# Side-chain changes in a minibinder against a bacterial DUF3224 protein

A lysine, with its long hydrocarbon stem and charged tip, stood out among the phenylalanines and valines on the β-strands of the target, a bacterial DUF3224 domain-containing protein. A helical minibinder of 84 residues was modelled against these strands.

Target sequence: MKTFLFRATAGFAVAAACAGASADTLPRSGTIAYHTGWKFSGGVLNVADKHVQGHGTVSGVTFNDKGSGPLHQGPANCFDVFFLIEGRGKDKGFCTFSDADGDRIFTEFTGTLVPEGGGSGTNEIVGGTGKYTGIQGSGPWKCKPAGTGGELHCNQRLDYRLP

Starting binder sequence: SERAEERSELETILALVDAGDDDSIYEALYDVAFDPDSTLDRIFRELMWRMVEAGGDPDAKREARRDFREDLRREVRRELRELS

The predicted pose of the binder on its target:
């Protein structure tokens, strides 16, 4: 049987490294500024002239604007429902943002879509796991097309508080 | 009447479920999405959650859509019975 008891020397070294781990500790409140790259995949219905209803999944990755920290290089997945009337419209949906370590933030979003493509709106935090347990908050998002195949990039911010 | 209008909306949704026309179902449910007073919102949000959790897994997406249609059929039939 493998003995997994912690090595005696690691106890103090681990405690000293906790000061460095404190630099990685998520503050009880703050701002996560991040950017995302996305691929939309879904369907649309032409429900009338220049009136489109659409839906789909949006898969992507996150990058913390500081190059490290919360939501840096994690997967993200959303489901979006939207309409466009003469290229203008609204969307709403739900997203899961994951850290590289698997801890997640769940959001609901709403937004306004523009004829140039993309749009802007608000994320509302509706839950979280791991270090994000009990997280609340909100923040803006703004997205632009990055190509013609449903690719988008976004700038995003979550202003949050932990219990 | 309000009851007749509600019955007509529910019958339309049921027909779309029976046809397997998910795109039309999502269009029909758009206005109830995020309405806390709507049981149909809860079912639609469950679909949204499961689609998000599926990521790029096509089998998980198919399962989520199938369960959504079954849940929606069950709830719509229950509501139609209550209107009769």
């Amino acid at each position: 049987m493998k003995t997994f008891l912690f090595r005696a020397t690691a106890g103090f070294a681990v405690a000293a490294a906790c000061a460095g781990a404190s630099a990685d500790t998520l503050p009880r409140s703050g701002t996560i500024a991040y950017h995302t790259g996305w691929k939309f995949s879904g369907g649309v219905l032409n429900v009338a002239d220049k009136h489109v209803q659409g839906h789909g999944t949006v898969s992507g990755v996150t990058f913390n604007d500081k190059g490290s920290g919360p939501l840096h290089q994690g997967p993200a997945n959303c489901f979006d429902v939207f309409f466009l009337i003469e290229g203008r419209g609204k969307d709403k949906g739900f997203c899961t943002f994951s850290d590289a370590d698997g801890d997640r933030i769940f959001t609901e979003f709403t937004g306004t879509l523009v004829p140039e493509g993309g749009g802007s709106g608000t994320n509302e935090i509706v839950g979280g796991t791991g270090k994000y347990t009990g997280i609340q908050g909100s923040g803006p998002w703004k997205c632009k097309p990055a190509g013609t195949g449903g690719e988008l990039h976004c700038n995003q911010r979550l202003d949050y508080r932990l219990p | 009447s309000e009851r007749a209008e509600e019955r007509s909306e529910l019958e339309t949704i049921l027909a779309l479920v029976d046809a397997g026309d998910d795109d039309s179902i999502y269009e029909a449910l758009y206005d109830v999405a995020f309405d806390p007073d709507s049981t149909l919102d809860r079912i639609f949000r469950e679909l949204m959650w499961r689609m998000v959790e599926a990521g790029g897994d096509p089998d998980a997406k198919r399962e989520a859509r199938r369960d959504f249609r079954e849940d929606l059929r069950r709830e719509v039939r229950r509501e139609l019975r209550e209107l009769s």

All structures and binding effects below were predicted, and experiments might show otherwise. At each step, a script mutated the best design so far, called the parent.

## Step 1: R45I

R45I, in binder helix 3, was computed to be unfavorable. Arg45 had formed a salt bridge with target Glu108, and the variant could not be placed reliably on the target. A short, uncharged isoleucine cannot replace that ion pair, which probably explained the setback.

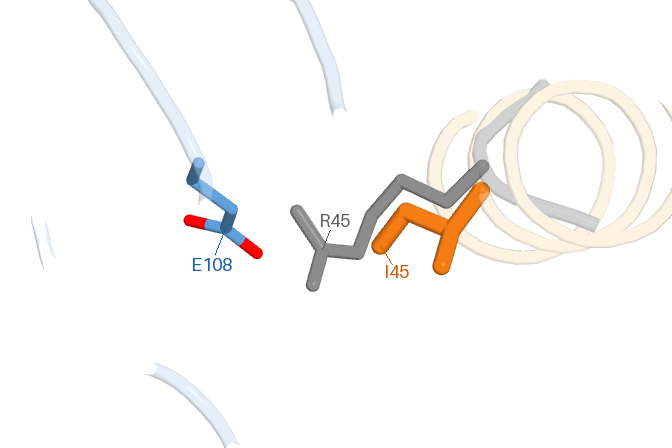
R45I near target Glu108, with the variant laid onto the parent's pose, the old side chain in gray, the new one in orange and the target in blue. The close-ups each come from a single predicted structure, whose polar contacts are dashed; the text goes by what most predictions agree on, which may be fewer bonds.

## Step 2: F44K and E53Q

Together, F44K and E53Q in helix 3 made the design less likely to bind, by the model. In the parent, Phe44 rested on target Val81 and Glu53 paired with target Arg104; the variant had no dependable pose. Charging a hydrophobic contact and neutralizing a salt bridge could each have been costly, but their effects were not separated.

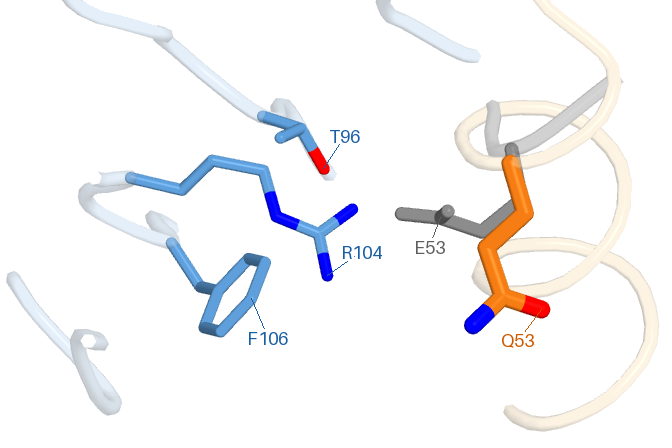
E53Q overlaid on the parent's pose, with target Thr96, Arg104 and Phe106.

## Step 3: F34Y

The modelled interface deteriorated with F34Y in helix 2, so the starting design remained the parent. Phe34 had lain against target Lys92, Gly93 and Glu108, whereas tyrosine left the binder's placement uncertain. The added hydroxyl may have lacked room or a hydrogen-bond partner.

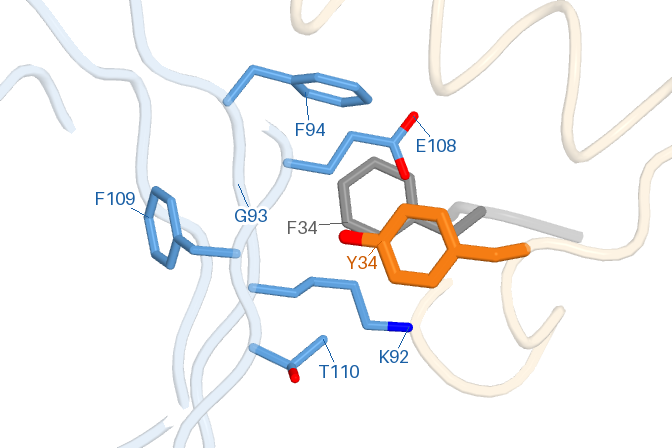
F34Y among target residues including Lys92, Gly93, Phe94 and Glu108.

## Step 4: Y30V

With Y30V in helix 2, the modelled interface improved, and the mutation was carried forward. Tyr30 had contacted target Val81, Phe83 and Lys92, with a backbone hydrogen bond to the lysine. The smaller valine instead met target Gln53.

Its neighbors rearranged as well. Binder Asp31 gained a hydrogen bond to target Gln53, binder Glu27 moved from that glutamine to target Leu45, and binder Phe34 exchanged target Gly93 for Val81. Binder Ala33 stopped packing against target Lys92. Removing the bulky ring plausibly let the helix settle differently on the sheet.

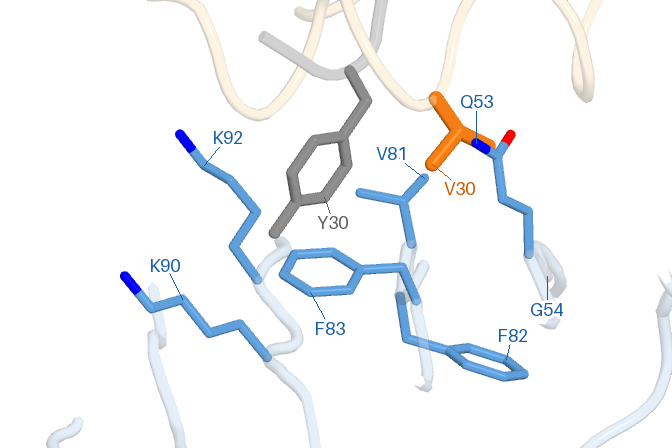
Y30V with target residues including Gln53, Val81, Phe83 and Lys92.

## Step 5: A33W

A33W in helix 2 was computed to be strongly unfavorable. Ala33 had made a backbone hydrogen bond to target Lys92. Tryptophan reached target Val81, but that bond disappeared, as did the one between binder Asp31 and target Gln53. The large indole may have held the helix away from the strands.

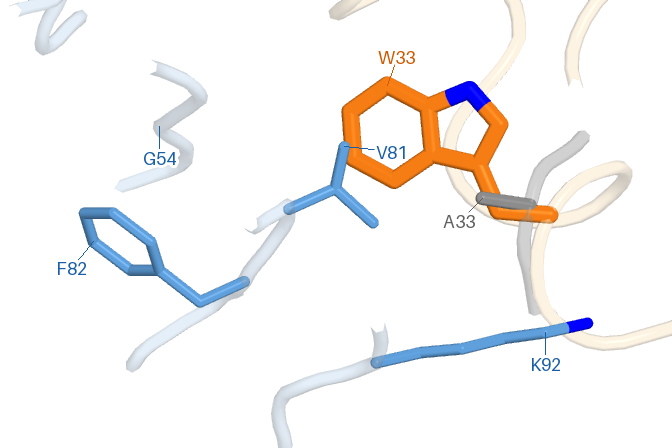
A33W beside target Gly54, Val81, Phe82 and Lys92.

## Step 6: A33L

A33L left the design far less likely to bind, by the model. The parent's backbone hydrogen bond from Ala33 to target Lys92 implied a close approach, and no trustworthy arrangement emerged with leucine. Even a medium-sized side chain seemed too much here, and alanine stayed.

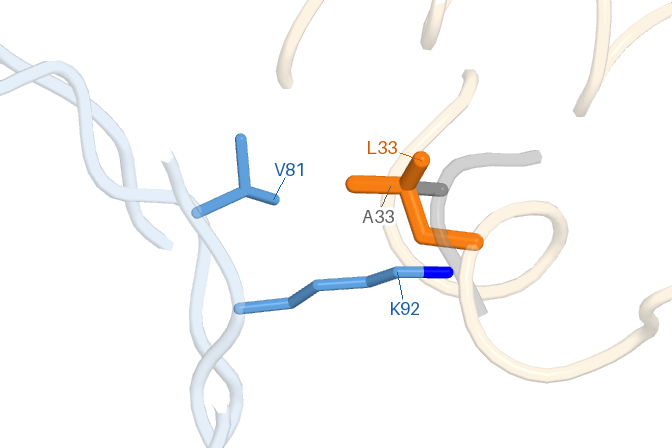
A33L next to target Val81 and Lys92.

## Step 7: F34L

On introducing F34L, the modelled interface deteriorated sharply. In this parent, Phe34 lay across target Val81, Phe82, Phe83, Lys90, Asp91 and Lys92. The variant's position was unresolved, but a branched leucine probably could not cover this broad patch as a flat ring did.

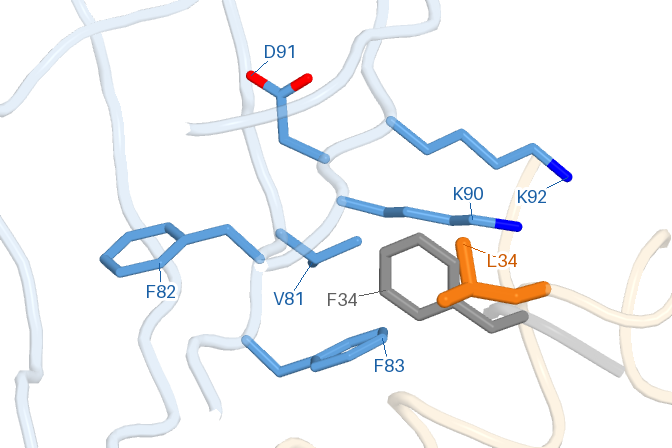
F34L against target Val81 to Phe83 and Lys90 to Lys92.

## Step 8: M51L

The helix 3 mutation M51L was computed to be highly unfavorable. Met51 had leaned on target Phe79, and the variant did not dock convincingly. Although leucine is also hydrophobic, it may have fitted the ring less well than the flexible, unbranched methionine.

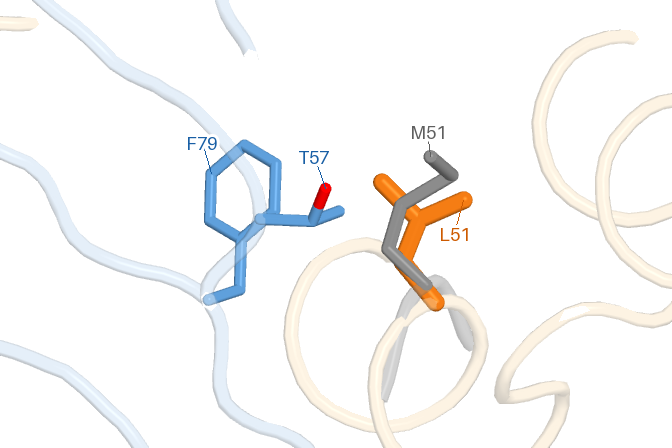
M51L near target Thr57 and Phe79.

## Step 9: R45M

By the model, R45M made binding much less likely. Arg45 had packed against target Phe94 and formed a salt bridge with Glu108, while lying near the like charge of target Lys92. Methionine would have removed that repulsion, yet gave no reliable complex. As with isoleucine, losing the ion pair was the likely cost.

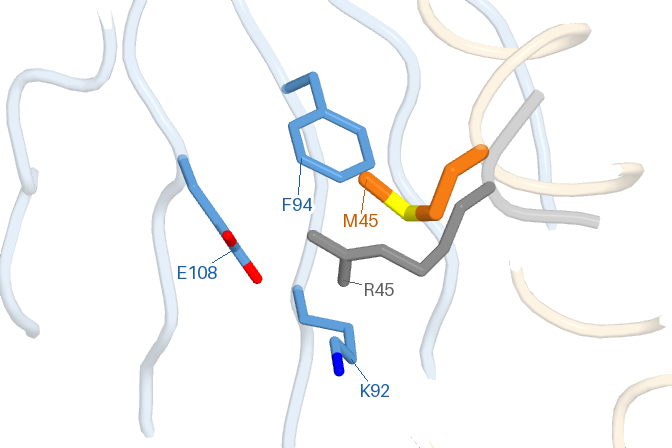
R45M superimposed on the parent's pose, with target Lys92, Phe94 and Glu108.

## Step 10: E27Y and F34I

The helix 2 pair E27Y and F34I caused the modelled interface to deteriorate greatly. Glu27 had touched target Leu45 and Val47, and Phe34 had covered the patch around target Phe83; the new contacts could not be assigned. Loss of the ring was a reasonable suspect after F34L, although the tyrosine may have contributed.

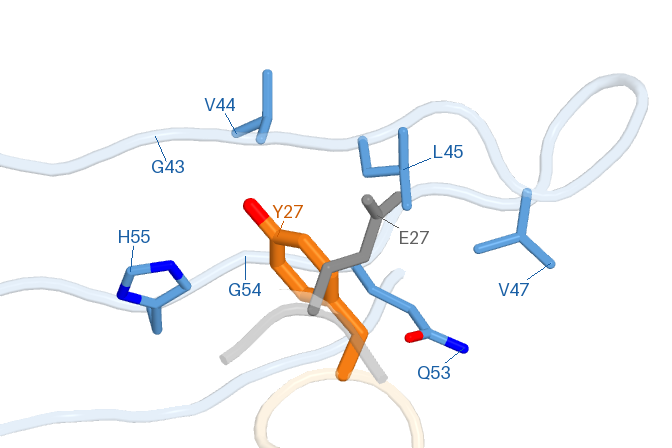
E27Y with target residues including Leu45, Val47, Gln53 and His55.

## Step 11: E27Q

E27Q was computed to be favorable and joined Y30V in the parent. Where glutamate had packed against target Leu45 and Val47, glutamine only grazed them and Gln53. Binder Leu29 gained contact with target Val81, and binder Ala33 with target Lys92, while binder Arg45 no longer lay near that lysine's charge. Binder Phe44 and Val52 lost contact with target Val81 and Thr96, respectively. Removing a negative charge beside hydrophobic side chains may have helped, since a neutral amide is easier to withdraw from water.

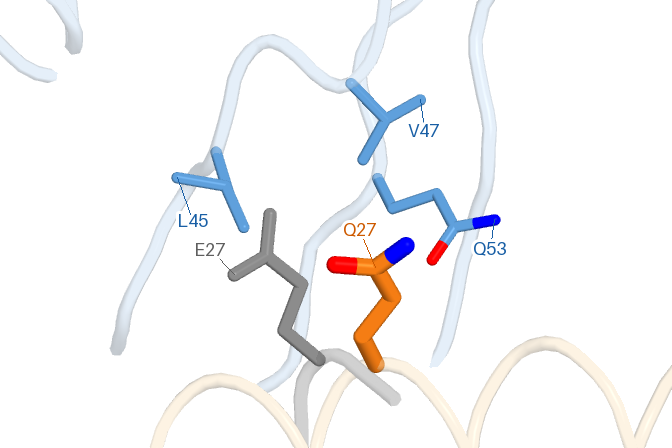
E27Q beside target Leu45, Val47 and Gln53.

## Step 12: Y26W and F34L

Combining Y26W and F34L in helix 2 made the design far less likely to bind, by the model. Tryptophan kept the tyrosine's contact with target His55 and added Phe79 and Val81, but Leu34 fell short of target Phe82 and Lys90. Binder Leu29 and Ala33 lost their recently gained packing. Target Lys92 acquired a salt bridge with binder Asp41, though it again lay near binder Arg45. Because F34L alone had been very unfavorable in an earlier parent, the tryptophan could not be judged.

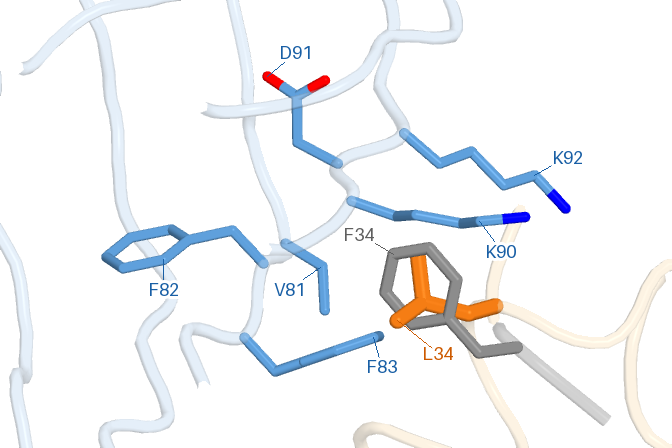
F34L with target Val81, Phe82, Phe83, Lys90, Asp91 and Lys92.

## Step 13: A33L

When A33L was applied to the parent containing Gln27, the modelled interface deteriorated severely. Leucine kept the backbone hydrogen bond to target Lys92 but packed against Val81 instead of the lysine. Binder Leu29 lost target Val81, binder Phe34 lost target Phe82, and binder Arg45 came near the lysine's charge. New packing and a hydrogen bond between binder Asp23 and target His55 did not compensate. Bulk at position 33 apparently disturbed its neighbors.

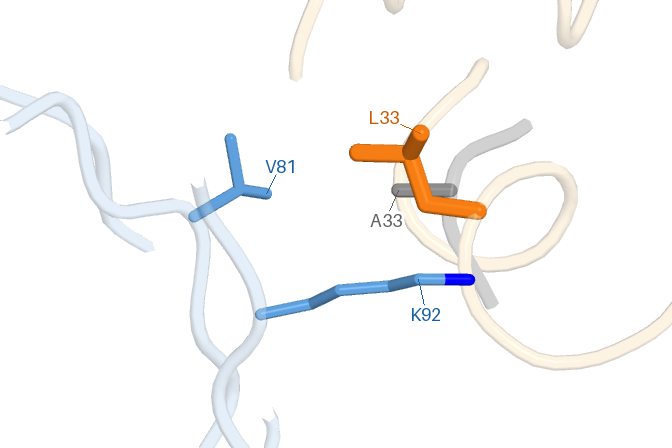
A33L with target Val81 and Lys92.

## Step 14: V52F

V52F in helix 3 was computed to be very unfavorable. Val52 had nestled against target Cys78, Phe79, Phe94 and Cys95, and the variant yielded no credible binding geometry. A space suited to valine was probably too tight for a phenyl ring.

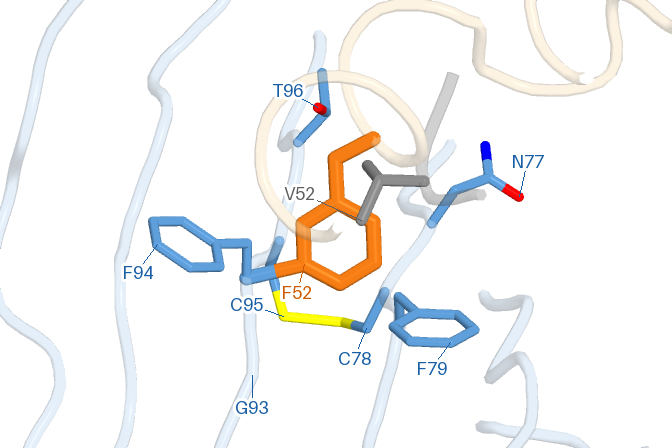
V52F among target residues including Cys78, Phe79, Phe94 and Cys95.

## Step 15: T12R and Y26K

With T12R in helix 1 and Y26K in helix 2, the modelled interface improved, and both were retained. Neither threonine nor arginine at position 12 made lasting contact with the target. Lys26 rested on target His55, as tyrosine had. Binder Leu29 gained target His55, binder Phe44 gained target Lys92, and binder Ala33 shifted its packing from that lysine to target Val81. These contacts did not clearly explain the gain, and neither mutation could be credited alone.

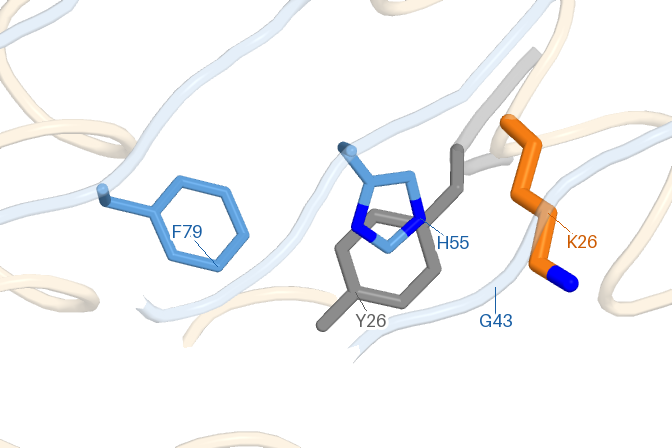
Y26K near target Gly43, His55 and Phe79.

## The final design and the target's preferences

The best design carried T12R, Y26K, E27Q and Y30V. By the model, it was far more likely to bind than the starting design, and its interface was predicted with confidence.

Final binder sequence: SERAEERSELERILALVDAGDDDSIKQALVDVAFDPDSTLDRIFRELMWRMVEAGGDPDAKREARRDFREDLRREVRRELRELS

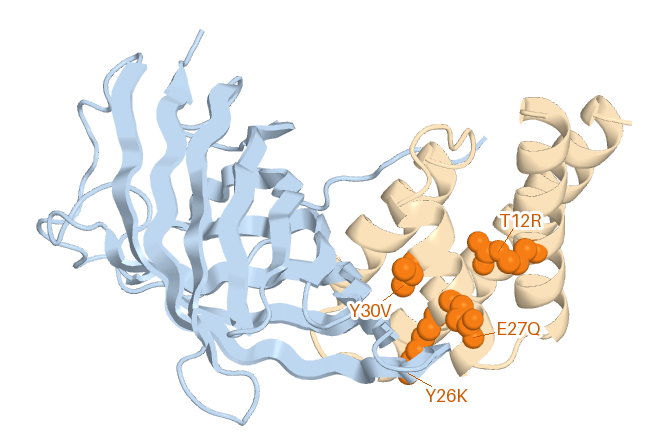
The whole final complex, with the target in pale blue, the binder in pale orange and side chains that differ from the start as orange spheres.

The predictions favored a largely hydrophobic face on helices 2 and 3, fitted closely to the target's strands. On helix 2, they preferred phenylalanine at position 34, spanning the patch around target Phe83 and Lys92, and alanine at 33, with its backbone hydrogen bond to that lysine. Compact valine was preferred to tyrosine at 30, and neutral glutamine to glutamate at 27. Binder Lys26 and Leu29 covered target His55.

On helix 3, the predictions favored arginine at 45, opposite target Glu108, flexible methionine at 51 and small valine at 52. Binder Met48 and Trp49 lay over the aromatic region around target Phe94, although neither was varied. The changes to avoid, by the model, were added bulk at 33 or 52, loss or hydroxylation of the ring at 34, leucine at 51, loss of the charge at 45, and F44K combined with E53Q.